The starting design is a helical minibinder of 70 residues with no well-defined position on its target, an AsnC-family transcriptional regulator from Actinomycetes. All structures and changes in binding described here are computed, not measured.

Target sequence: MTEQDPERPVSTGARPSPLDDIDRRIVDALRADGRLSVRALAEQVHVSRAAVHARVQRLERDGVLLGYQARVDPDRLGLSVSALVHLRIAQQTWKEVRERICAIPEVWHATLVSGEYDLVLLVRTSDAAALRDLVLNRLQAIPSVRATHTILILDEVGDAPAGRTVGTGP

Starting binder sequence: ESARELVEKFRELLKKYQDLLQKYPEAWDYLDKALKAYKKLYKSGSPEDLAEFKKRFEELEKFFKKVENQ

The predicted pose of the binder on its target:
């Protein structure tokens, strides 16, 4: 039986526990600083270290906390050209296209969207020649990709999307 | 011409002509030069970098106008 039933939680026949106030404070603290120690977190939320440890493990197990990653400045990694690449794909090919996209390290984030285009990719490359190669020789080479539309990112402000390449993450 | 005005022209140029990038691979070489100059100007704000960006913007613009009628 599939677990696609929207009314069925991921835990064993019972609904996952709702987030209580302490859970929410833990989540908020970790969103602000994912490197907080168990000791520091326990101090901030005013519970024992054992209680924080157990709660964090449950939040991870239940899929509330999906993981941790560094936020990086792409320019400092030599990735000075970024773009949103819109793809139009053949009907019912998202599974194939997703697999191909997950193999492309320049794609930092991808979303399946409604509208004229089907996918929006955040790509980061070393220069415009690398972006050209990615779009013209790699993305357009995917058999199901019918069209691309590239929107160059000239500046970014605020927090970068908290995503990763689709299917990325050990 | 101020840096702000030139950057706004650059955004409008890309908005108008970006579909030509798919049609003319050499457009990407002009774009690379303009983007590198843009990023240097953004960091420095110097008159020298503004002049370089203006040069690369005009080369890119001239290329787009040349090929749009082909």
């Amino acid at each position: 039986m599939t677990e696609q039933d929207p009314e069925r939680p991921v835990s064993t026949g019972a609904r996952p526990s709702p987030l209580d106030d302490i859970d929410r404070r833990i989540v908020d603290a970790l969103r602000a600083d994912g490197r907080l120690s168990v000791r520091a977190l326990a101090e901030q939320v005013h519970v024992s270290r054992a209680a924080v440890h157990a709660r964090v493990q449950r939040l991870e197990r239940d899929g509330v906390l999906l993981g941790y990653q560094a936020r990086v400045d792409p320019d400092r990694l030599g990735l000075s050209v970024s773009a949103l690449v819109h793809l139009r794909i053949a009907q019912q090919t998202w599974k194939e296209v997703r697999e191909r996209i997950c193999a492309i390290p320049e794609v930092w984030h991808a979303t399946l969207v409604s509208g004229e285009y089907d996918l929006v990719l955040l790509v980061r490359t070393s220069d415009a020649a690398a972006l050209r190669d990615l779009v013209l020789n790699r993305l357009q080479a995917i058999p199901s990709v019918r069209a691309t539309h590239t929107i160059l990112i000239l500046d970014e402000v605020g927090d970068a999307p908290a995503g990763r390449t689709v299917g990325t993450g050990p | 011409e101020s840096a702000r005005e030139l950057v706004e022209k650059f955004r409008e140029l890309l908005k108008k002509y970006q579909d030509l990038l798919q049609k003319y691979p050499e457009a990407w070489d002009y774009l690379d030069k303009a983007l590198k100059a843009y990023k240097k100007l953004y960091k420095s704000g110097s008159p020298e970098d503004l002049a370089e960006f203006k040069k690369r913007f005009e080369e890119l613009e001239k290329f787009f106008k040349k090929v749009e009628n082909q």

Each variant is built from and compared with the parent sequence, the best design up to that point. Residues belong to the binder unless identified as the target's.

## Variant 1

Arg11 lies in helix 1, and Trp28 and Leu31 in helix 2, none with a definite target partner. Does R11F+W28R+L31V help or harm binding?

Prediction: It harms binding. Neither design docks convincingly, so contacts cannot explain why. The starting design remains the parent sequence.

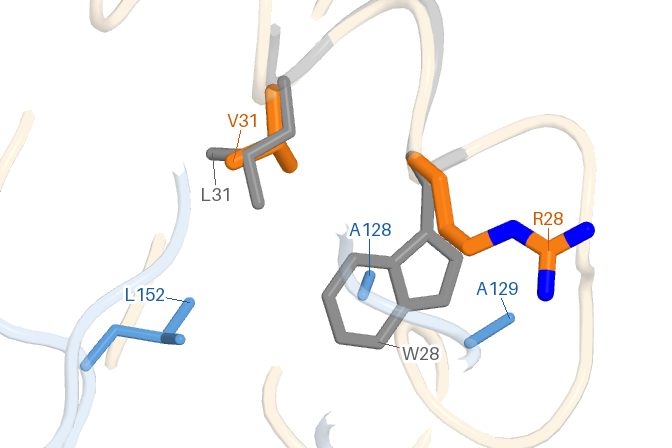
W28R and L31V near target Ala128, Ala129 and Leu152, with the old binder overlaid on the new pose (old side chains gray, new ones orange, target residues blue). Each close-up shows one of several predicted models, with close polar atoms joined by dashes; some don't hold up in repeat predictions, and the text doesn't count them.

## Variant 2

Gln18 in helix 1 and Trp28 and Asp29 in helix 2 have no reliable contacts. What is the likely effect of Q18W+W28Y+D29G?

Prediction: Likely a loss in binding, still without a settled placement. Glycine may destabilize helix 2, but its effect is not isolated. Nothing is carried forward.

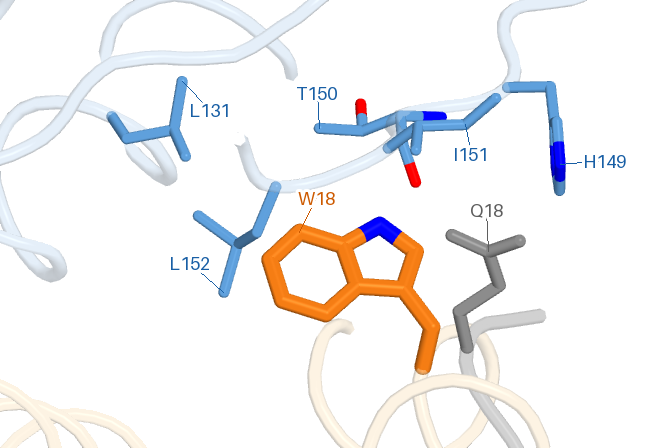
Q18W beside target Leu131 and His149 through Leu152.

## Variant 3

Trp28, Asp29 and Tyr38 all sit in helix 2, with no assignable partners. Does W28F+D29E+Y38V make a weaker binder?

Prediction: Yes, weaker. The docking remains too uncertain to suggest a cause, and the parent sequence stays.

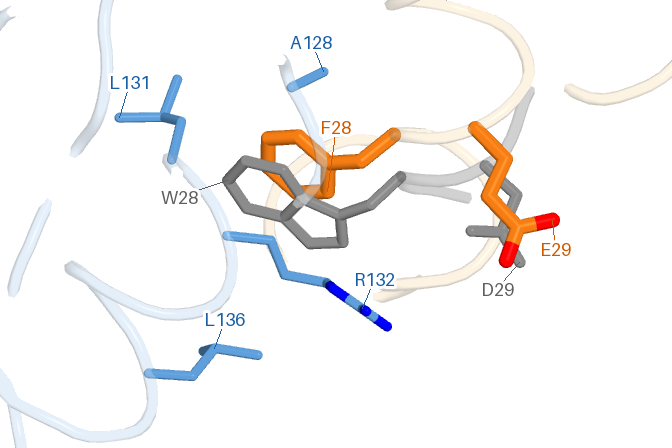
W28F and D29E near target Ala128, Leu131, Arg132 and Leu136.

## Variant 4

Gln22 in helix 1 and Tyr42 in helix 2 likewise lack defined contacts. Does Q22D+Y42K help or harm binding?

Prediction: It helps. The binder now takes a definite position. Asp22 hydrogen-bonds to target Thr148 and Thr150 and to the backbone of target His149 and Thr150, while resting against that histidine. Lys42 forms a salt bridge with target Asp155. A carboxylate suits a strand offering hydroxyls and backbone amides, and two separate polar anchors plausibly fix the orientation, though their shares are unknown. Both enter the parent sequence.

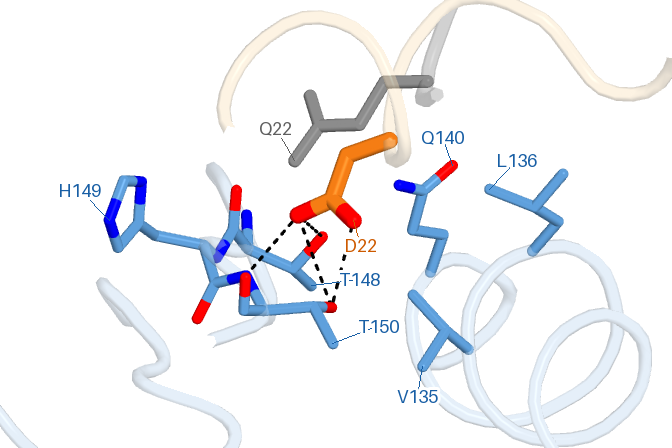
Q22D among target Gln140, Thr148, His149 and Thr150.

## Variant 5

Leu21 in helix 1 lies against target Leu152, Asp22 bonds to the target strand, and Lys42 pairs with target Asp155. What is L21I+D22L+K42M likely to do?

Prediction: Likely weaken binding. The defined docking disappears, probably because leucine and methionine cannot supply the side-chain hydrogen bonds and salt bridge. Ile21 may also contribute. None is kept.

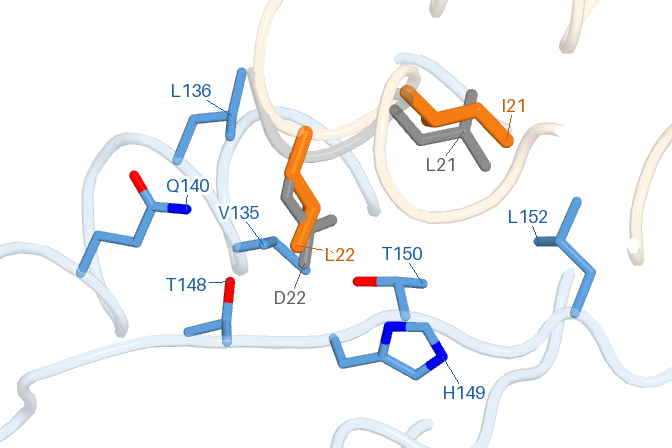
D22L and L21I overlaid on the earlier design's pose, near target Gln140, Thr148, His149, Thr150 and Leu152.

## Variant 6

Gln18 contacts target Ile151, and Trp28 lies against target Leu131, Arg132 and Thr150. Asp32 in helix 2 touches target Ala128 and hydrogen-bonds to its backbone. Does Q18N+W28Y+D32E weaken binding?

Prediction: No, it strengthens it. Tyr28 fits against target Ala128, Leu131 and Arg132, and Pro25 gains contact with that arginine. Glu32 keeps the interactions of Asp32 despite the nearby negative charge of target Asp127. Asn18 only grazes the strand, and Asp22 loses its bond to the backbone of target His149. A better fit along the target helix may explain the gain, but no single substitution can claim it. All three are carried forward.

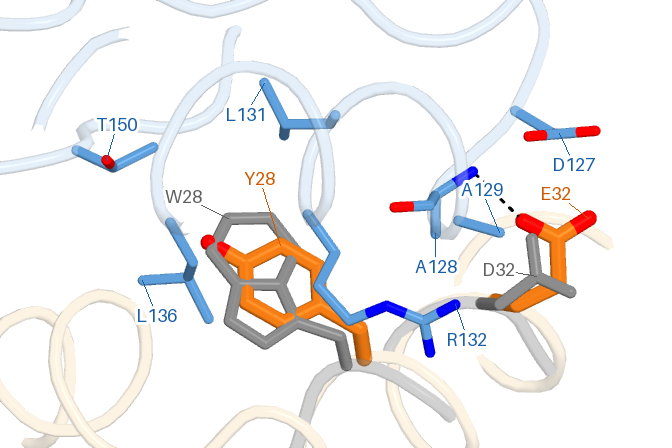
W28Y and D32E beside target Asp127, Ala128, Leu131, Arg132 and Thr150.

## Variant 7

Arg11 leans on target Leu154, while Glu32 bonds to the backbone of target Ala128. What is the likely effect of R11A+E32M?

Prediction: Likely a large loss in binding, with no dependable placement left. Methionine removes the repulsion from target Asp127 but also the hydrogen-bonding carboxylate, and alanine offers little packing surface. Either could be responsible, and both are dropped.

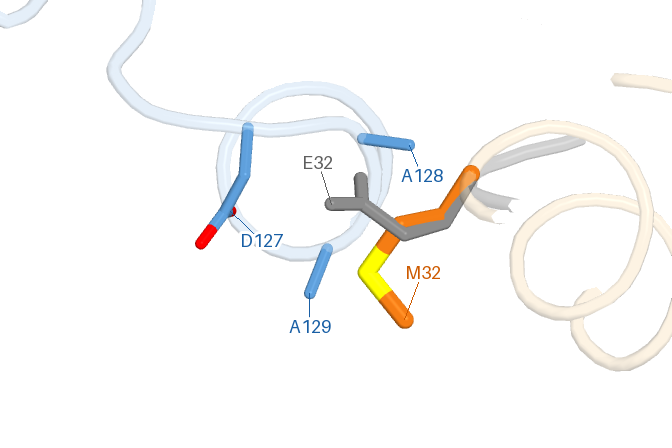
E32M beside target Asp127, Ala128 and Ala129.

## Variant 8

Asn18 skims target His149 through Ile151, Leu31 meets target Leu152, and Tyr38 rests on target Leu154. Does N18V+L31M+Y38M make a weaker binder?

Prediction: Yes, weaker. Val18 contacts target His149 and Met31 still reaches target Leu152, but Met38 only brushes target Leu154. Although Leu21 gains contact with target Thr150, Asp22 loses some strand packing and its backbone hydrogen bond to target Gln140. These losses may outweigh the added contacts. The parent sequence stays.

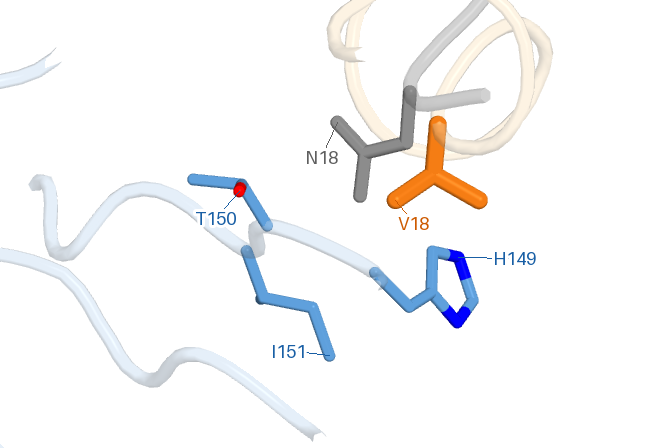
N18V facing target His149, Thr150 and Ile151.

## Variant 9

Tyr28 sits against target Ala128, Leu131 and Arg132. Does Y28Q help or harm binding?

Prediction: It harms binding greatly, and the binder no longer docks in a defined way. This lone substitution suggests that a broad ring covers the target helix as a flexible, polar amide cannot. Tyr28 stays.

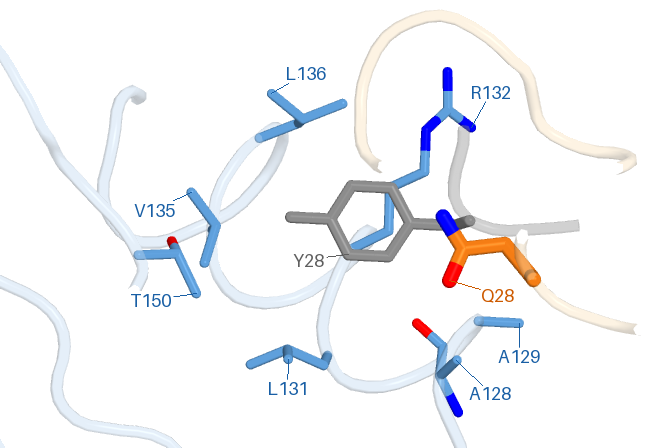
Y28Q among target Ala128, Leu131, Arg132, Val135 and Leu136.

## Variant 10

Leu31 makes a hydrophobic contact with target Leu152. What is the likely effect of L31T?

Prediction: Likely a loss in binding. Thr31 still meets that leucine, and Asn18 and Pro25 gain hydrogen bonds, but Asp22 loses its bonds to target Gln140 and Thr148. Smaller, more polar and less suited to a helix, threonine probably supports the interface less well. Leu31 is retained.

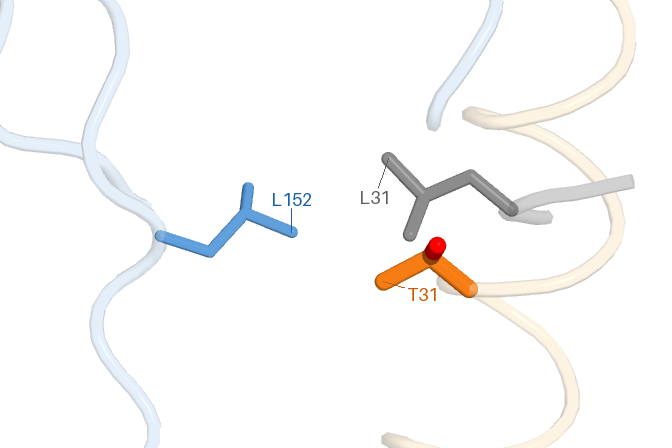
L31T next to target Leu152.

## Variant 11

Asn18 grazes the target strand, Asp19 in helix 1 hydrogen-bonds to target His149, and Tyr38 contacts target Leu154. Does N18S+D19Y+Y38R weaken binding?

Prediction: No, binding is about unchanged. Ser18, Tyr19 and Arg38 make only marginal contact with target Thr150, His149 and Leu154, respectively, and Lys39 loses its bond to the backbone of target Ser80. The lost interactions may be dispensable, or the effects may offset one another. The parent sequence is kept.

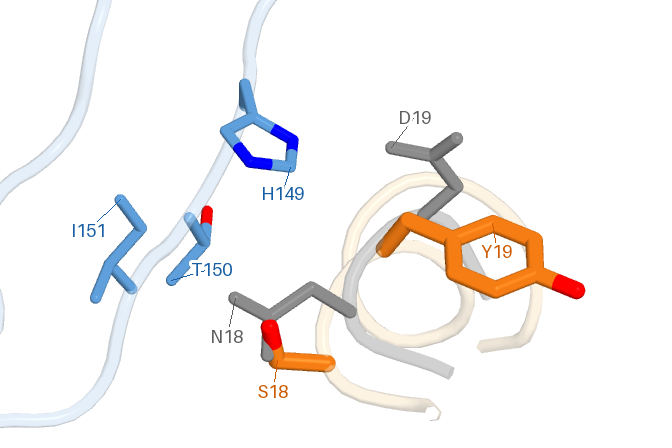
N18S and D19Y alongside target His149, Thr150 and Ile151.

## Variant 12

Arg4 in helix 1 and Lys62 in helix 3 have no lasting target contact, whereas Tyr28 covers target Ala128, Leu131 and Arg132. Does R4E+Y28W+K62S help or harm binding?

Prediction: It harms binding. Trp28 contacts target Thr150 in place of Ala128, while Leu21 separates from target Leu152 and Pro25 from target Arg132. The bulkier ring may displace its neighbors, although the other two substitutions make the binder more negative and could matter too. None is adopted.

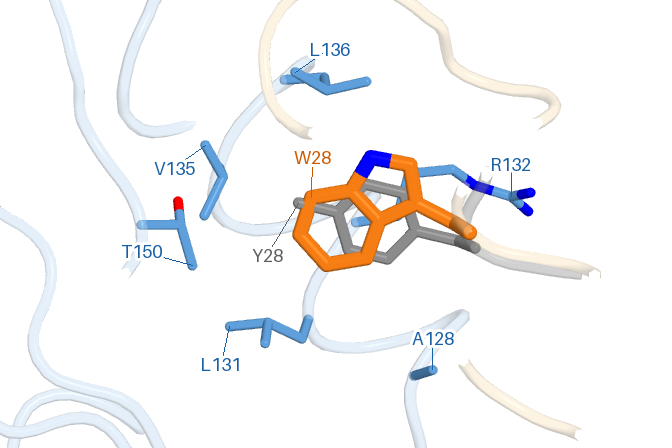
Y28W near target Ala128, Leu131, Arg132 and Thr150.

## Variant 13

Pro25, at the start of helix 2, nestles against target Arg132 and Leu136, and Glu32 bonds to the backbone of target Ala128. What is P25L+E32N likely to do?

Prediction: Likely cause a large loss in binding. The placement becomes uncertain. Losing proline's compact, rigid ring, glutamate's reach and charge, or both could explain this. The parent sequence stays.

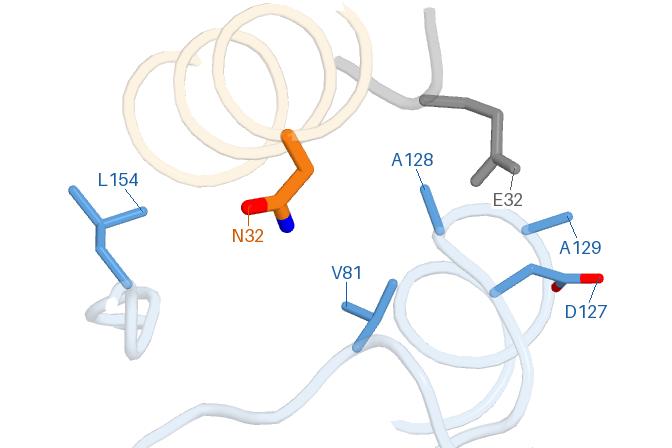
E32N overlaid on the earlier design's pose, with target Val81, Asp127, Ala128, Ala129 and Leu154.

## Variant 14

Glu32 touches target Ala128 and bonds to its backbone, close to the like charge of target Asp127. Does E32S make a weaker binder?

Prediction: Yes, weaker. Ser32 scarcely reaches target Ala128 and makes no hydrogen bond there, while Asp22 loses its bonds to target Gln140 and Thr148. A carboxylate that reaches the backbone appears worth the nearby repulsion, consistent with the variants containing Met32 and Asn32. Glu32 stays.

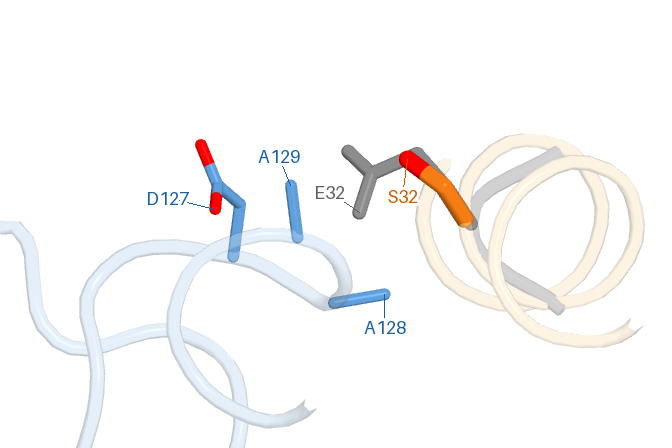
E32S beside target Asp127, Ala128 and Ala129.

## Variant 15

Arg11 rests on target Leu154, and Lys42 forms the salt bridge to target Asp155. Does R11Y+K42Y help or harm binding?

Prediction: It harms binding. Tyr11 makes only a glancing contact with target Leu154, Tyr42 finds no steady partner, and hydrogen bonds along the target strand rearrange. The missing salt bridge is a plausible cause, but cannot be separated from the reduced packing. Neither substitution is kept.

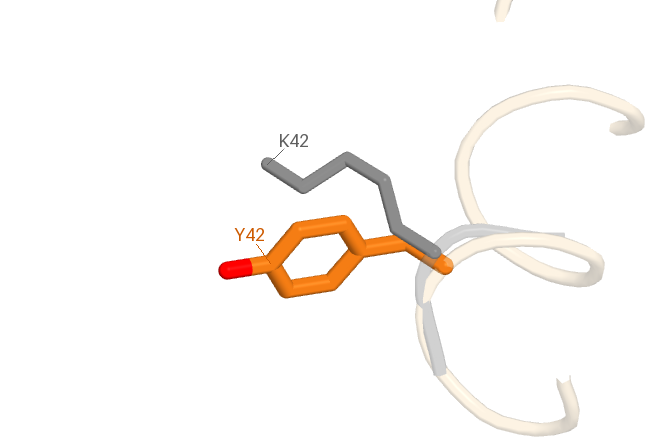
K42Y with the old binder overlaid on the new pose and no target residue near enough to draw.

## Variant 16

The ring of Tyr28 lies across target Ala128, Leu131 and Arg132. What is the likely effect of Y28R?

Prediction: Likely a large loss in binding, and the docking becomes undefined. As with glutamine, aromatic packing is presumably lost, and the added positive charge may repel target Arg132. Tyr28 is retained.

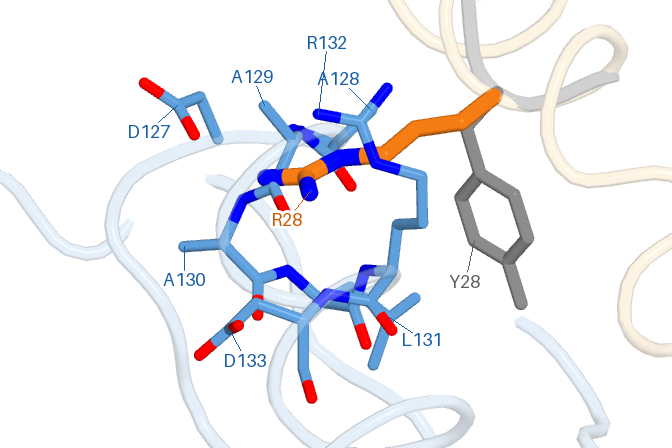
Y28R overlaid on the earlier design's pose, beside target Asp127 through Asp133.

## Variant 17

Tyr24, in the loop between helices 1 and 2, has no persistent target contact. Does Y24D weaken binding?

Prediction: No, it makes binding much stronger. Asp24 itself only brushes target Leu136. Elsewhere, Asn18 gains a hydrogen bond to the backbone of target Thr150 and Leu21 settles against that threonine, while Asp19 loses its bond to target His149. These small shifts do not explain so large a gain. Aspartate often caps the start of a helix, so it may steady helix 2 and the adjoining turn. Y24D is carried forward.

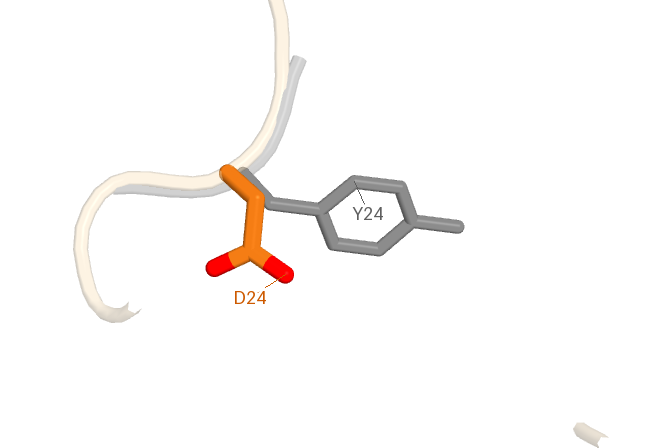
Y24D, with no target residue near enough to draw.

## What this target wants from a binder

The best design is variant 17, carrying Q18N+Q22D+Y24D+W28Y+D32E+Y42K relative to the start. It is predicted to bind far better than the starting design, through a well-defined interface.

Final binder sequence: ESARELVEKFRELLKKYNDLLDKDPEAYDYLEKALKAYKKLKKSGSPEDLAEFKKRFEELEKFFKKVENQ

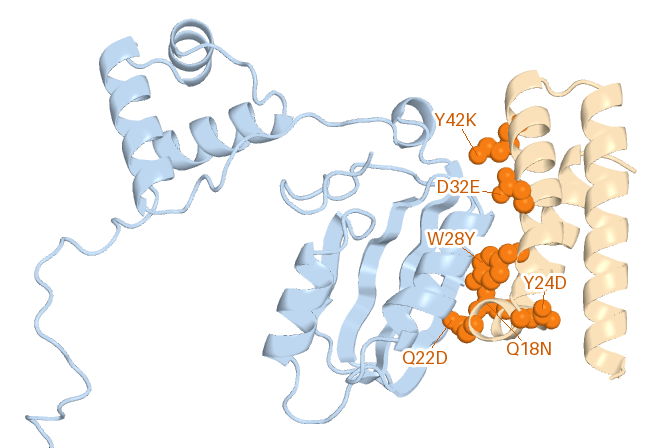
The whole final complex, with the target pale blue, the binder pale orange and side chains that differ from the start as orange spheres.

The predictions favor a hydrophobic face on helices 1 and 2, held by polar anchors. Phe10, Arg11, Leu14 and Tyr38 gather around target Leu154; Leu14, Leu21 and Leu31 cover target Leu152; and Leu35 meets target Val81. A short carboxylate at position 22 bonds to target Thr148 and Thr150, with Asn18 also bonding to that strand's backbone. Complementary charges pair Lys42 with target Asp155, Lys39 with target Asp75, and Asp29 with target Arg132, though no variant isolates these anchors.

Single substitutions give the clearest predicted preferences: an aromatic ring at 28, tyrosine in the best design, against the target helix; leucine over threonine at 31; glutamate at 32 to reach the backbone of target Ala128; and aspartate over tyrosine in the loop at 24. Pro25, against target Arg132 and Leu136, also seems worth keeping, while positions 18, 19 and 38 tolerate at least one joint replacement.

The predictions disfavor glutamine or arginine at 28, nonpolar replacements for the anchors at 22 and 42, and removing the carboxylate at 32 merely because a like charge lies nearby.